A phenylalanine on a loop of the bleomycin resistance protein marks the site we are looking at. That protein is our target, and our binder is a nanobody. Every structure and outcome here is a computer prediction, and none has been confirmed by experiment.

Here is the target: MPKLGAITPILRIFDIAKAHEFYLGFLGFEVRFEHRFDDNAPLYTGIARDGCELHLSEHHGDGSPGSHIRIAVADIAALHRELIGKKYRFARPGLEETPWRTKEVTVGDPFGNRLTFYEDMPAPTVTDPA

And here is the starting nanobody: QVQLQESGGGLVQAGGSLRLSCAASGFTSEPFTAGWYRQAPGKEREFVAAIYWSGSTYYADSVKGRFTISRDNAKNTVYLQMNSLKPEDTAVYYCAATELVNGKFYKYWGQGTQVTVSS

Predicted starting complex, target first:
């Protein structure tokens, strides 16, 4: 039986220096690889933090700006404190609770992409109404 | 072992068309990027076109609108359709491909196929 596994989103970028500042400097991802087929070709790069892998692409055909991805996080409060503590000039994200029982932090990159980091809240205790 | 084998070169009159093929074998996975370079006598090898695993394409300015790169993943083959050929397109055309293995990129080259465009 085939089974689907983890996804690797491809996000459109337009400036590698700004992408590095946001994804590496602010979000703490590390580069796994960078690829240009020729010196003047658009960059394609893989980045990761923990078990989260993303690809960033300067290629016009790899995606539209404005993608929104959701990323599950263990200990969203600690991530929120980390991001606030970095004092990134273009974002001070809040920690929000949703009606569907997640805690979330959403950040926008310089290219119109949005990343929502979330953690499921514990299930409510269900008691027999007797 | 990775091997790239070009075919489809030959002699053609200006204004004509040729289709080059590059059959790939021996990759651990599918090539990350495949493409074409060319080298005219006495000149440095120059980039022509590339196609990425995602299907994205990129072309040198000198060939945009005349050349189209494509591939058939089932046959593991990359094509270069060359239309409106000019004598300036005369060169040896080399297939190239890259593979990502354990975080490192490896680039491989074919032996080349001659394209000659007569005026």
């Amino acid at each position: 039986m085939p089974k689907l596994g983890a996804i690797t989103p491809i996000l459109r970028i337009f400036d590698i220096a700004k992408a590095h500042e946001f994804y590496l400097g602010f979000l703490g991802f590390e580069v796994r690889f960078e690829h240009r087929f020729d010196d003047n070709a658009p960059l394609y790069t893989g980045i990761a933090r923990d078990g989260c892998e993303l690809h960033l692409s300067e290629h016009h055909g790899d995606g539209s700006p404005g993608s929104h991805i959701r990323i599950a996080v263990a200990d969203i409060a600690a991530l929120h404190r980390e991001l606030i503590g970095k004092k990134y000039r273009f974002a001070r994200p809040g920690l929000e609770e949703t009606p569907w029982r997640t805690k979330e932090v959403t950040v926008g990159d310089p290219f119109g992409n949005r990343l929502t980091f979330y953690e499921d809240m514990p299930a409510p205790t269900v008691t027999d109404p007797a | 072992q990775v091997q790239l084998q070009e075919s489809g070169g030959g002699l053609v009159q200006a204004g004509g068309s040729l289709r080059l093929s590059c059959a790939a074998s021996g990759f651990t996975s599918e090539p990350f990027t495949a493409g074409w370079y060319r080298q005219a006598p006495g000149k440095e090898r120059e980039f022509v076109a590339a196609i990425y695993w995602s299907g994205s394409t990129y072309y040198a300015d000198s060939v945009k609108g005349r050349f189209t790169i494509s591939r058939d993943n089932a046959k593991n083959t990359v094509y270069l359709q060359m239309n409106s050929l000019k004598p300036e397109d005369t060169a040896v055309y080399y297939c190239a491909a890259t593979e990502l293995v354990n975080g490192k990129f490896y680039k491989y080259w074919g032996q080349g196929t001659q394209v000659t465009v007569s005026s």

We number each chain sequentially, with no antibody scheme. Our phenylalanine is target F37, surrounded by binder T33, Y37, F47, A50, A96, T98 and K107. Nearby, target H35 and Y44 sit on strands. Each design is built on the best so far, which we call the parent, and is compared with it.

We begin with two swaps in CDR1, F32N and G35L. This variant is expected to show far weaker binding than the parent. Binder F32 rests against target H35 and Y44, and G35 grazes target F37; after the swaps, the nanobody cannot be placed reliably. Losing the ring or crowding the phenylalanine could each be responsible.

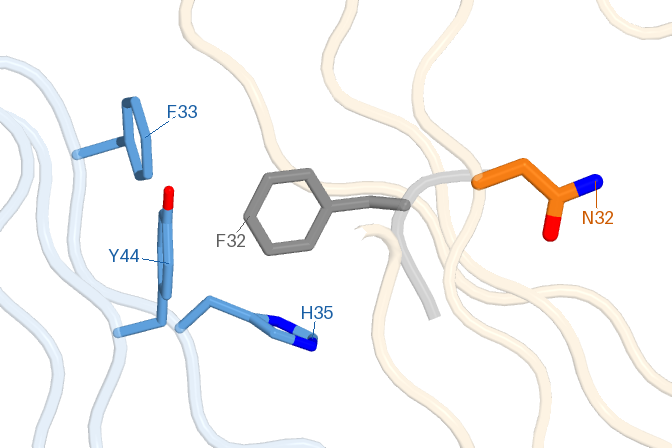
F32N, laid onto the parent's pose near target F33, H35 and Y44, with the old side chain gray, the new one orange and the target's residues blue. Throughout, dashed lines are the polar contacts of just the one model drawn; only those that persist from model to model count as bonds in the text.

Now take A34R in CDR1 with A96F in CDR3. Of the two, parent and variant, the better predicted binder is the parent. Position 96 still meets target F37, while the arginine finds no lasting partner. Binder Y52 and Y58 gain contact with that phenylalanine, but framework Y37 and F47 let go of target D38, perhaps a poor trade.

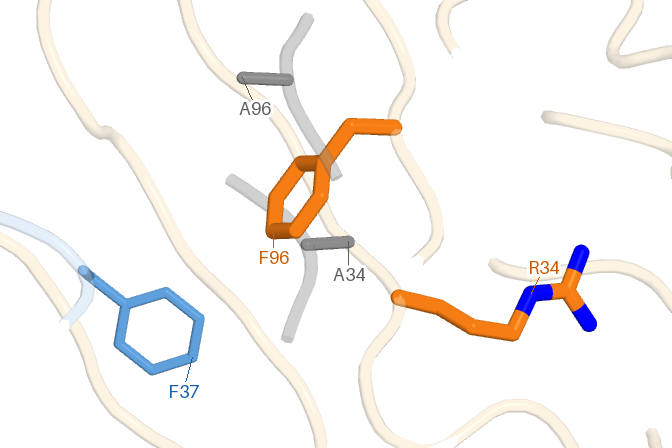
A96F and A34R beside target F37.

With T33K in CDR1 and G103F in CDR3, the nanobody is predicted to bind far less avidly. Binder T33 hydrogen-bonds to target H35 and leans on target F37, whereas G103 only brushes target R32 and F33. The variant gives no trustworthy complex, so we cannot divide the blame.

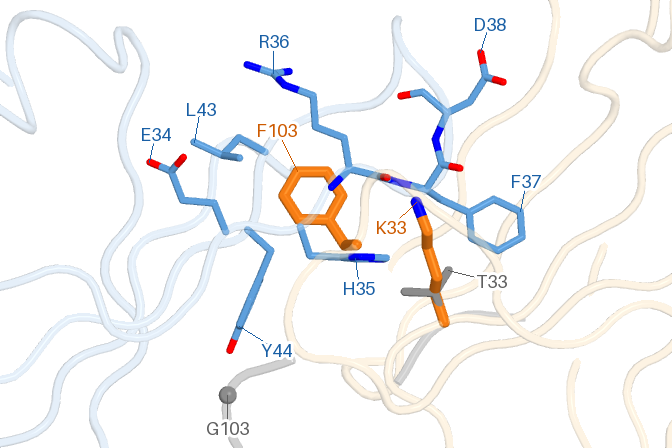
T33K and G103F, laid onto the parent's pose near target H35, F37 and Y44.

Next we pair T33Y with Y58E, in CDR2. We expect this variant to show much weaker binding than the parent. It replaces both the threonine against target H35 and F37 and a tyrosine lying along target N40, A41 and P42. No dependable arrangement emerges, and either swap might be the cause.

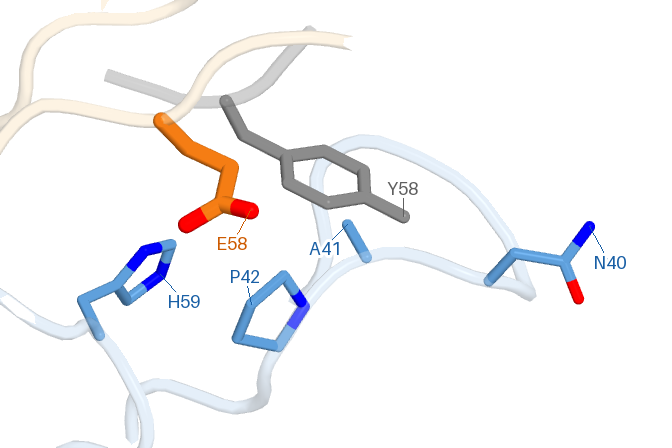
Y58E beside target N40, A41, P42 and H59.

Consider T98D, in CDR3. Between parent and variant, the better computed binder is the variant, which becomes our parent. Aspartate keeps threonine's contacts with target H35 and F37 and adds a hydrogen bond to the histidine. A carboxylate plausibly suits that ring, which can donate a hydrogen bond and sometimes carries a positive charge. The gain comes although binder Y52 eases off target H35, and K107 off the target's phenylalanine.

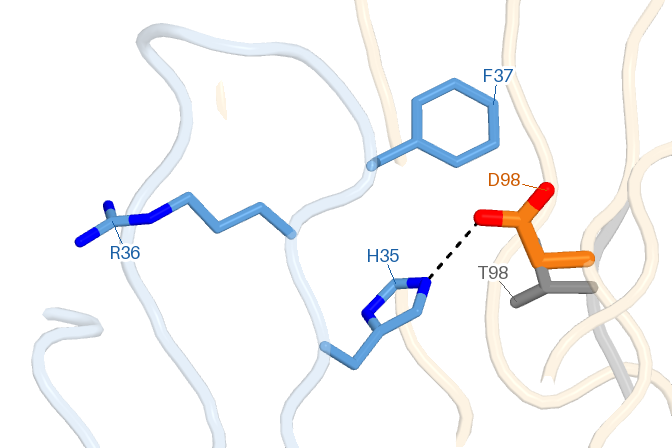
T98D beside target H35, R36 and F37.

With T33I alone, the nanobody may well bind far less avidly, by this prediction. Threonine fits against target H35 and F37; with isoleucine, no convincing complex forms. Lysine, tyrosine and isoleucine are all larger than threonine, so I infer that this spot needs something small, and possibly polar.

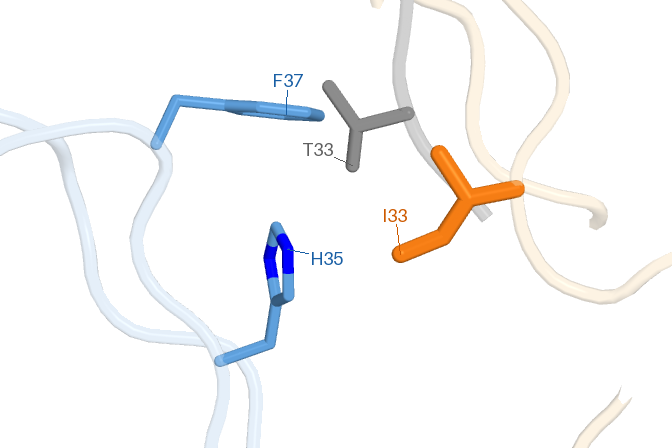
T33I beside target H35 and F37.

Now we combine A97V with D98T, both in CDR3. The variant is expected to show weaker binding than the parent. Valine loses alanine's faint touch on target F37. The restored threonine still meets target H35 and F37, and here it even hydrogen-bonds to the histidine, so that bond alone cannot explain aspartate's advantage. Losing the charge may matter, though valine could contribute.

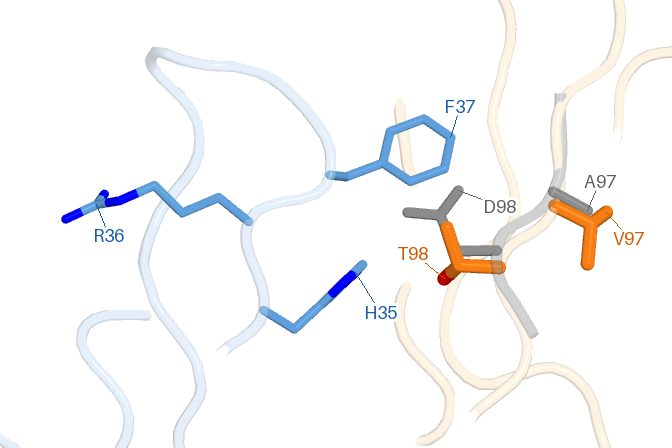
D98T and A97V beside target H35, R36 and F37.

What about D98E? Of the two, the better modelled binder is the parent, by a wide margin. Glutamate keeps the charge, the hydrogen bond to target H35 and the contact with target F37, so the contacts do not explain the drop. Perhaps its extra methylene is hard to accommodate. We keep aspartate.

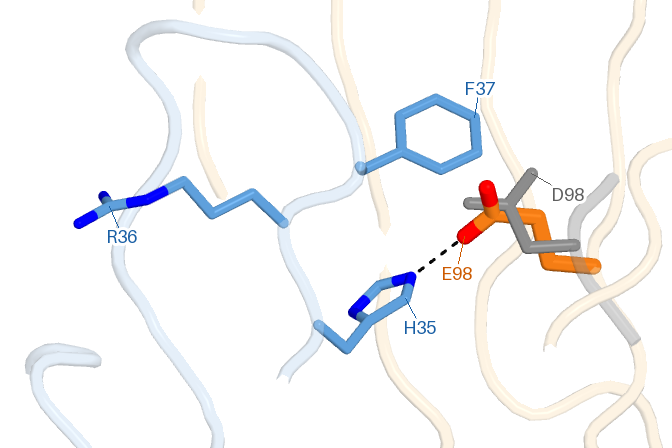
D98E beside target H35, R36 and F37.

With S54T, in CDR2, the nanobody is predicted to bind more avidly, and we carry this swap forward. Serine hydrogen-bonds to target D62. Threonine preserves that bond and also nestles against target D62 and Y44, although binder W53 loses target I10. The added methyl probably improves the fit while the hydroxyl keeps its job.

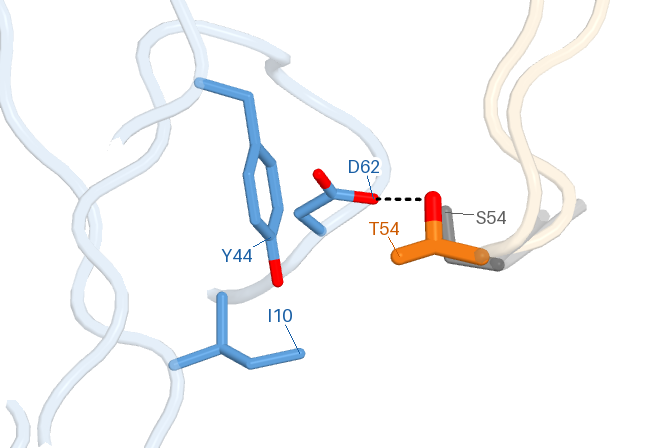
S54T beside target I10, Y44 and D62.

Next come W53F in CDR2 and G103D in CDR3. This variant is expected to show stronger binding than the parent, and both swaps stay. Tryptophan touches target Y44 and H55; the smaller phenylalanine keeps only the tyrosine. Meanwhile, where glycine hardly reached the target, aspartate forms a salt bridge with target R32. That charge pair is an attractive explanation, but neither swap is tested alone.

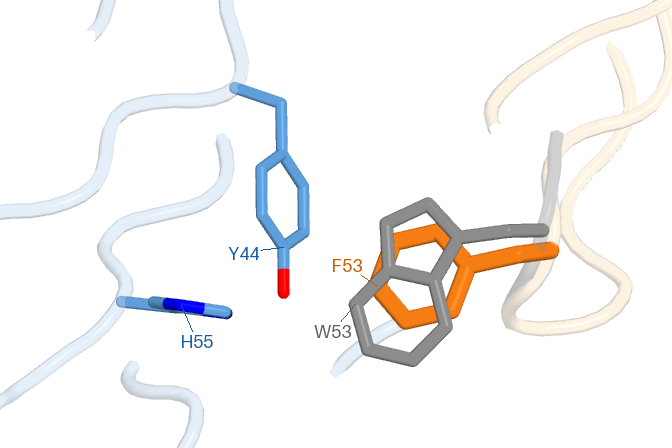
W53F beside target Y44 and H55.

Back in CDR1, take E30S with A34M. Of parent and variant, neither is predicted to be the better binder, so the parent stays. Position 30 has no stable contact either way, and methionine, like alanine, only skims target F37.

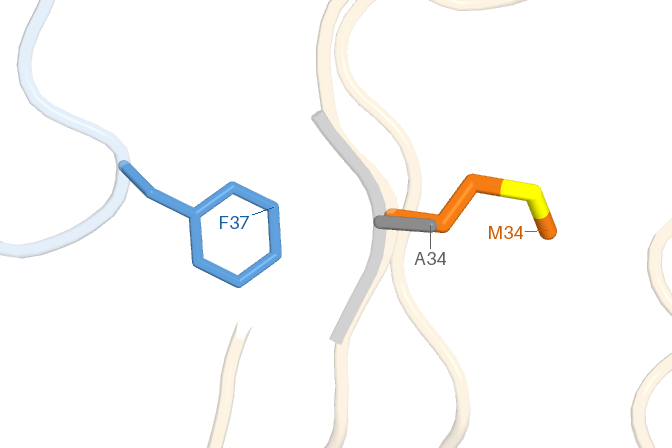
A34M, from the design that also carries E30S, beside target F37.

With A34M by itself, the nanobody is expected to bind much as before. Its touch on target F37 remains marginal, and a new hydrogen bond from binder Y52 to that residue's backbone brings no clear benefit. The side chain at 34 probably points away from the interface. We keep alanine.

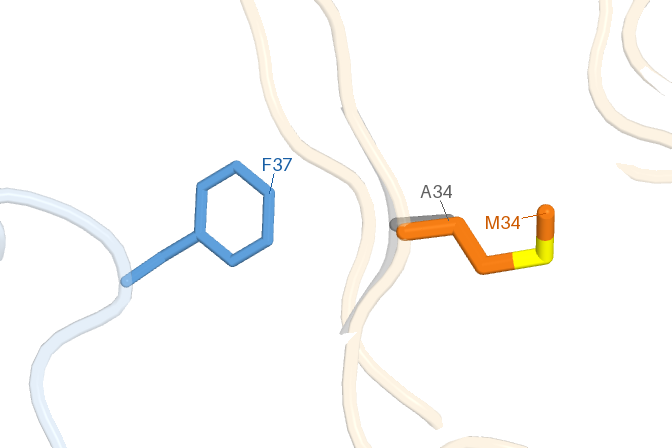
A34M beside target F37.

Now F105S, in CDR3. This variant is predicted to show binding on par with the parent, which we retain. The ring lies against target F33 and H35, while serine scarcely reaches the histidine. Binder D103 picks up target F33, and Y52 bonds to the backbone of target F37, which may offset the loss.

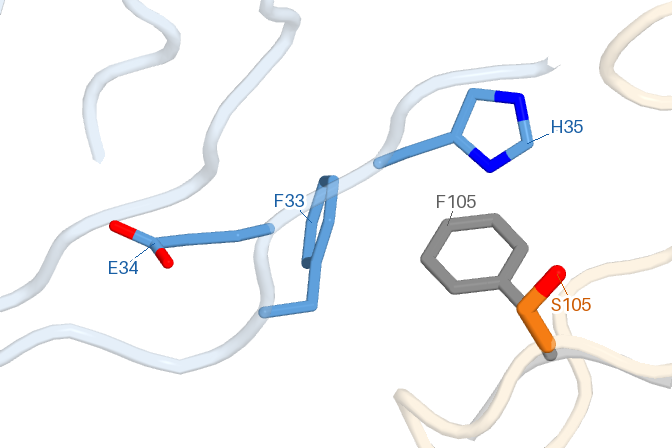
F105S beside target F33, E34 and H35.

Suppose we combine G35D in CDR1 with A97F in CDR3. Of the two designs, the better computed binder is by far the parent. Both original residues are tiny and sit at the very edge of contact with target F37, and the variant finds no reliable placement. Both designs that enlarge binder G35 fare badly, suggesting limited room, but each carries another swap.

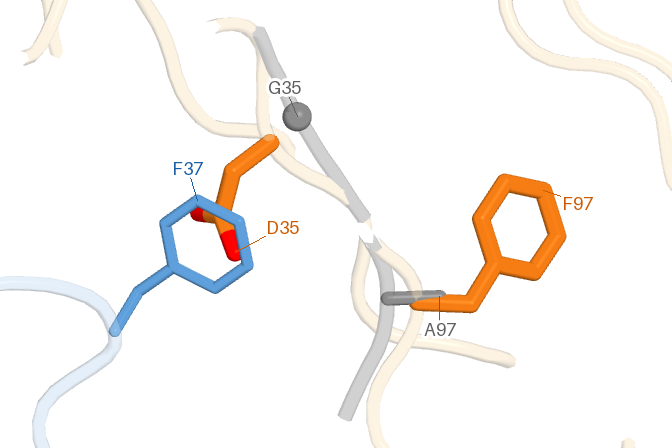
G35D and A97F, laid onto the parent's pose near target F37.

With Y58S, the modelled nanobody binds about as before, and the parent stands. Tyrosine covers target N40, A41 and P42 and hydrogen-bonds to the asparagine's backbone. Serine gives all that up, while binder T54 regains target Y44. Apparently a residue can look well connected and still be dispensable.

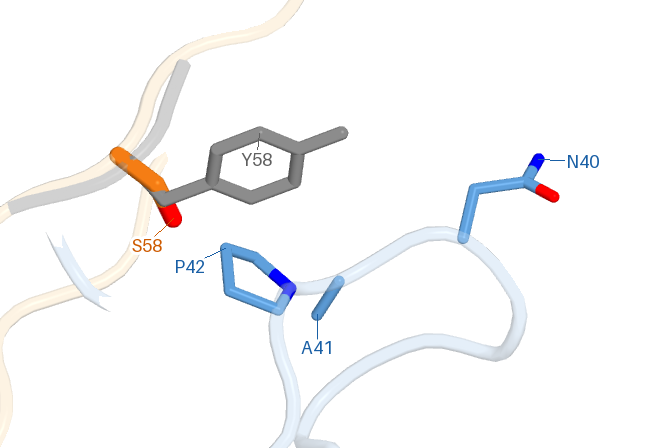
Y58S beside target N40, A41 and P42.

Also in CDR2, we have Y52W. We expect this variant to show weaker binding than the parent. Tyrosine sits against target H35 and H59. Tryptophan keeps the latter, reaches target F37 and Y44, and hydrogen-bonds to target D62. But the nanobody shifts, and binder F32 loses target F33, H35 and Y44. The larger ring seems to gain its contacts at CDR1's expense.

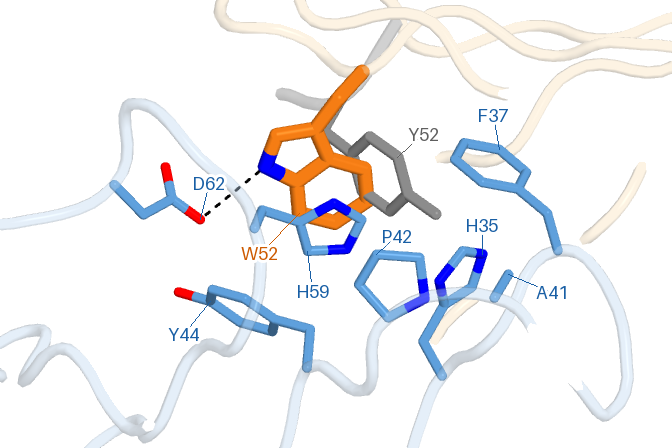
Y52W among target H35, F37, Y44, H59 and D62.

And Y58R? Between parent and variant, the prediction favors neither. Arginine stays against target A41 and P42, and exchanges the backbone bond to target N40 for a salt bridge with target D38. Binder Y37 loses its own hold on that aspartate, so the gain and the losses may cancel.

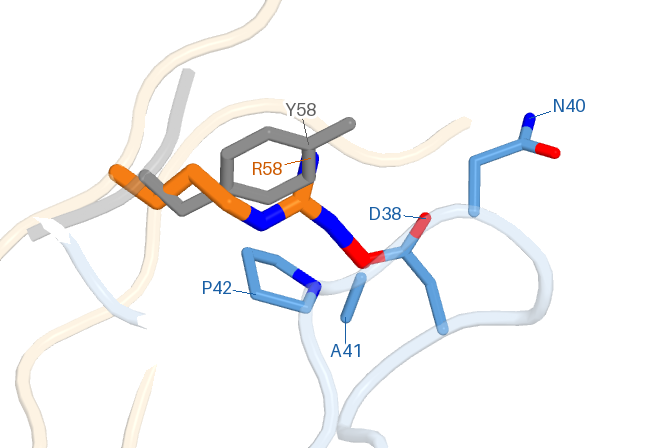
Y58R beside target D38, N40, A41 and P42.

Our best design therefore carries T98D, S54T, W53F and G103D. Its modelled interface is confident, and it is predicted to bind far better than the starting nanobody.

Here is its sequence: QVQLQESGGGLVQAGGSLRLSCAASGFTSEPFTAGWYRQAPGKEREFVAAIYFTGSTYYADSVKGRFTISRDNAKNTVYLQMNSLKPEDTAVYYCAADELVNDKFYKYWGQGTQVTVSS

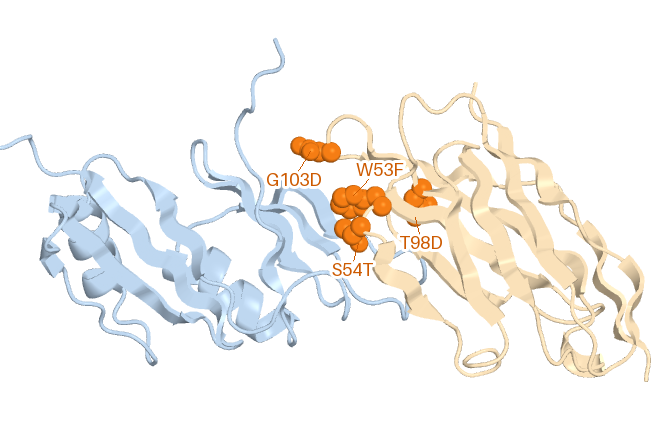
The whole final complex, with the target pale blue, the binder pale orange and the side chains that differ from the start as orange spheres.

So what does this target want? The predictions favor a snug enclosure for its F37, with aromatic walls from binder Y37 and F47 and small residues at 33, 50 and 96. Facing target H35, they favor short polar side chains, threonine at 33 and aspartate at 98. In CDR2, they favor tyrosine at 52 against target H35 and H59, and threonine at 54 bonding to target D62. Phenylalanine at 53 against target Y44 and aspartate at 103 opposite target R32 are favored as a pair.

Binder positions 30, 34, 58 and 105 tolerate some change without predicted gain. The swaps to avoid add bulk where the fit already appears close: isoleucine at 33, glutamate at 98 and tryptophan at 52. Less certainly, since the evidence comes from paired swaps, the predictions also favor leaving binder F32, G35, A96 and A97 as they are.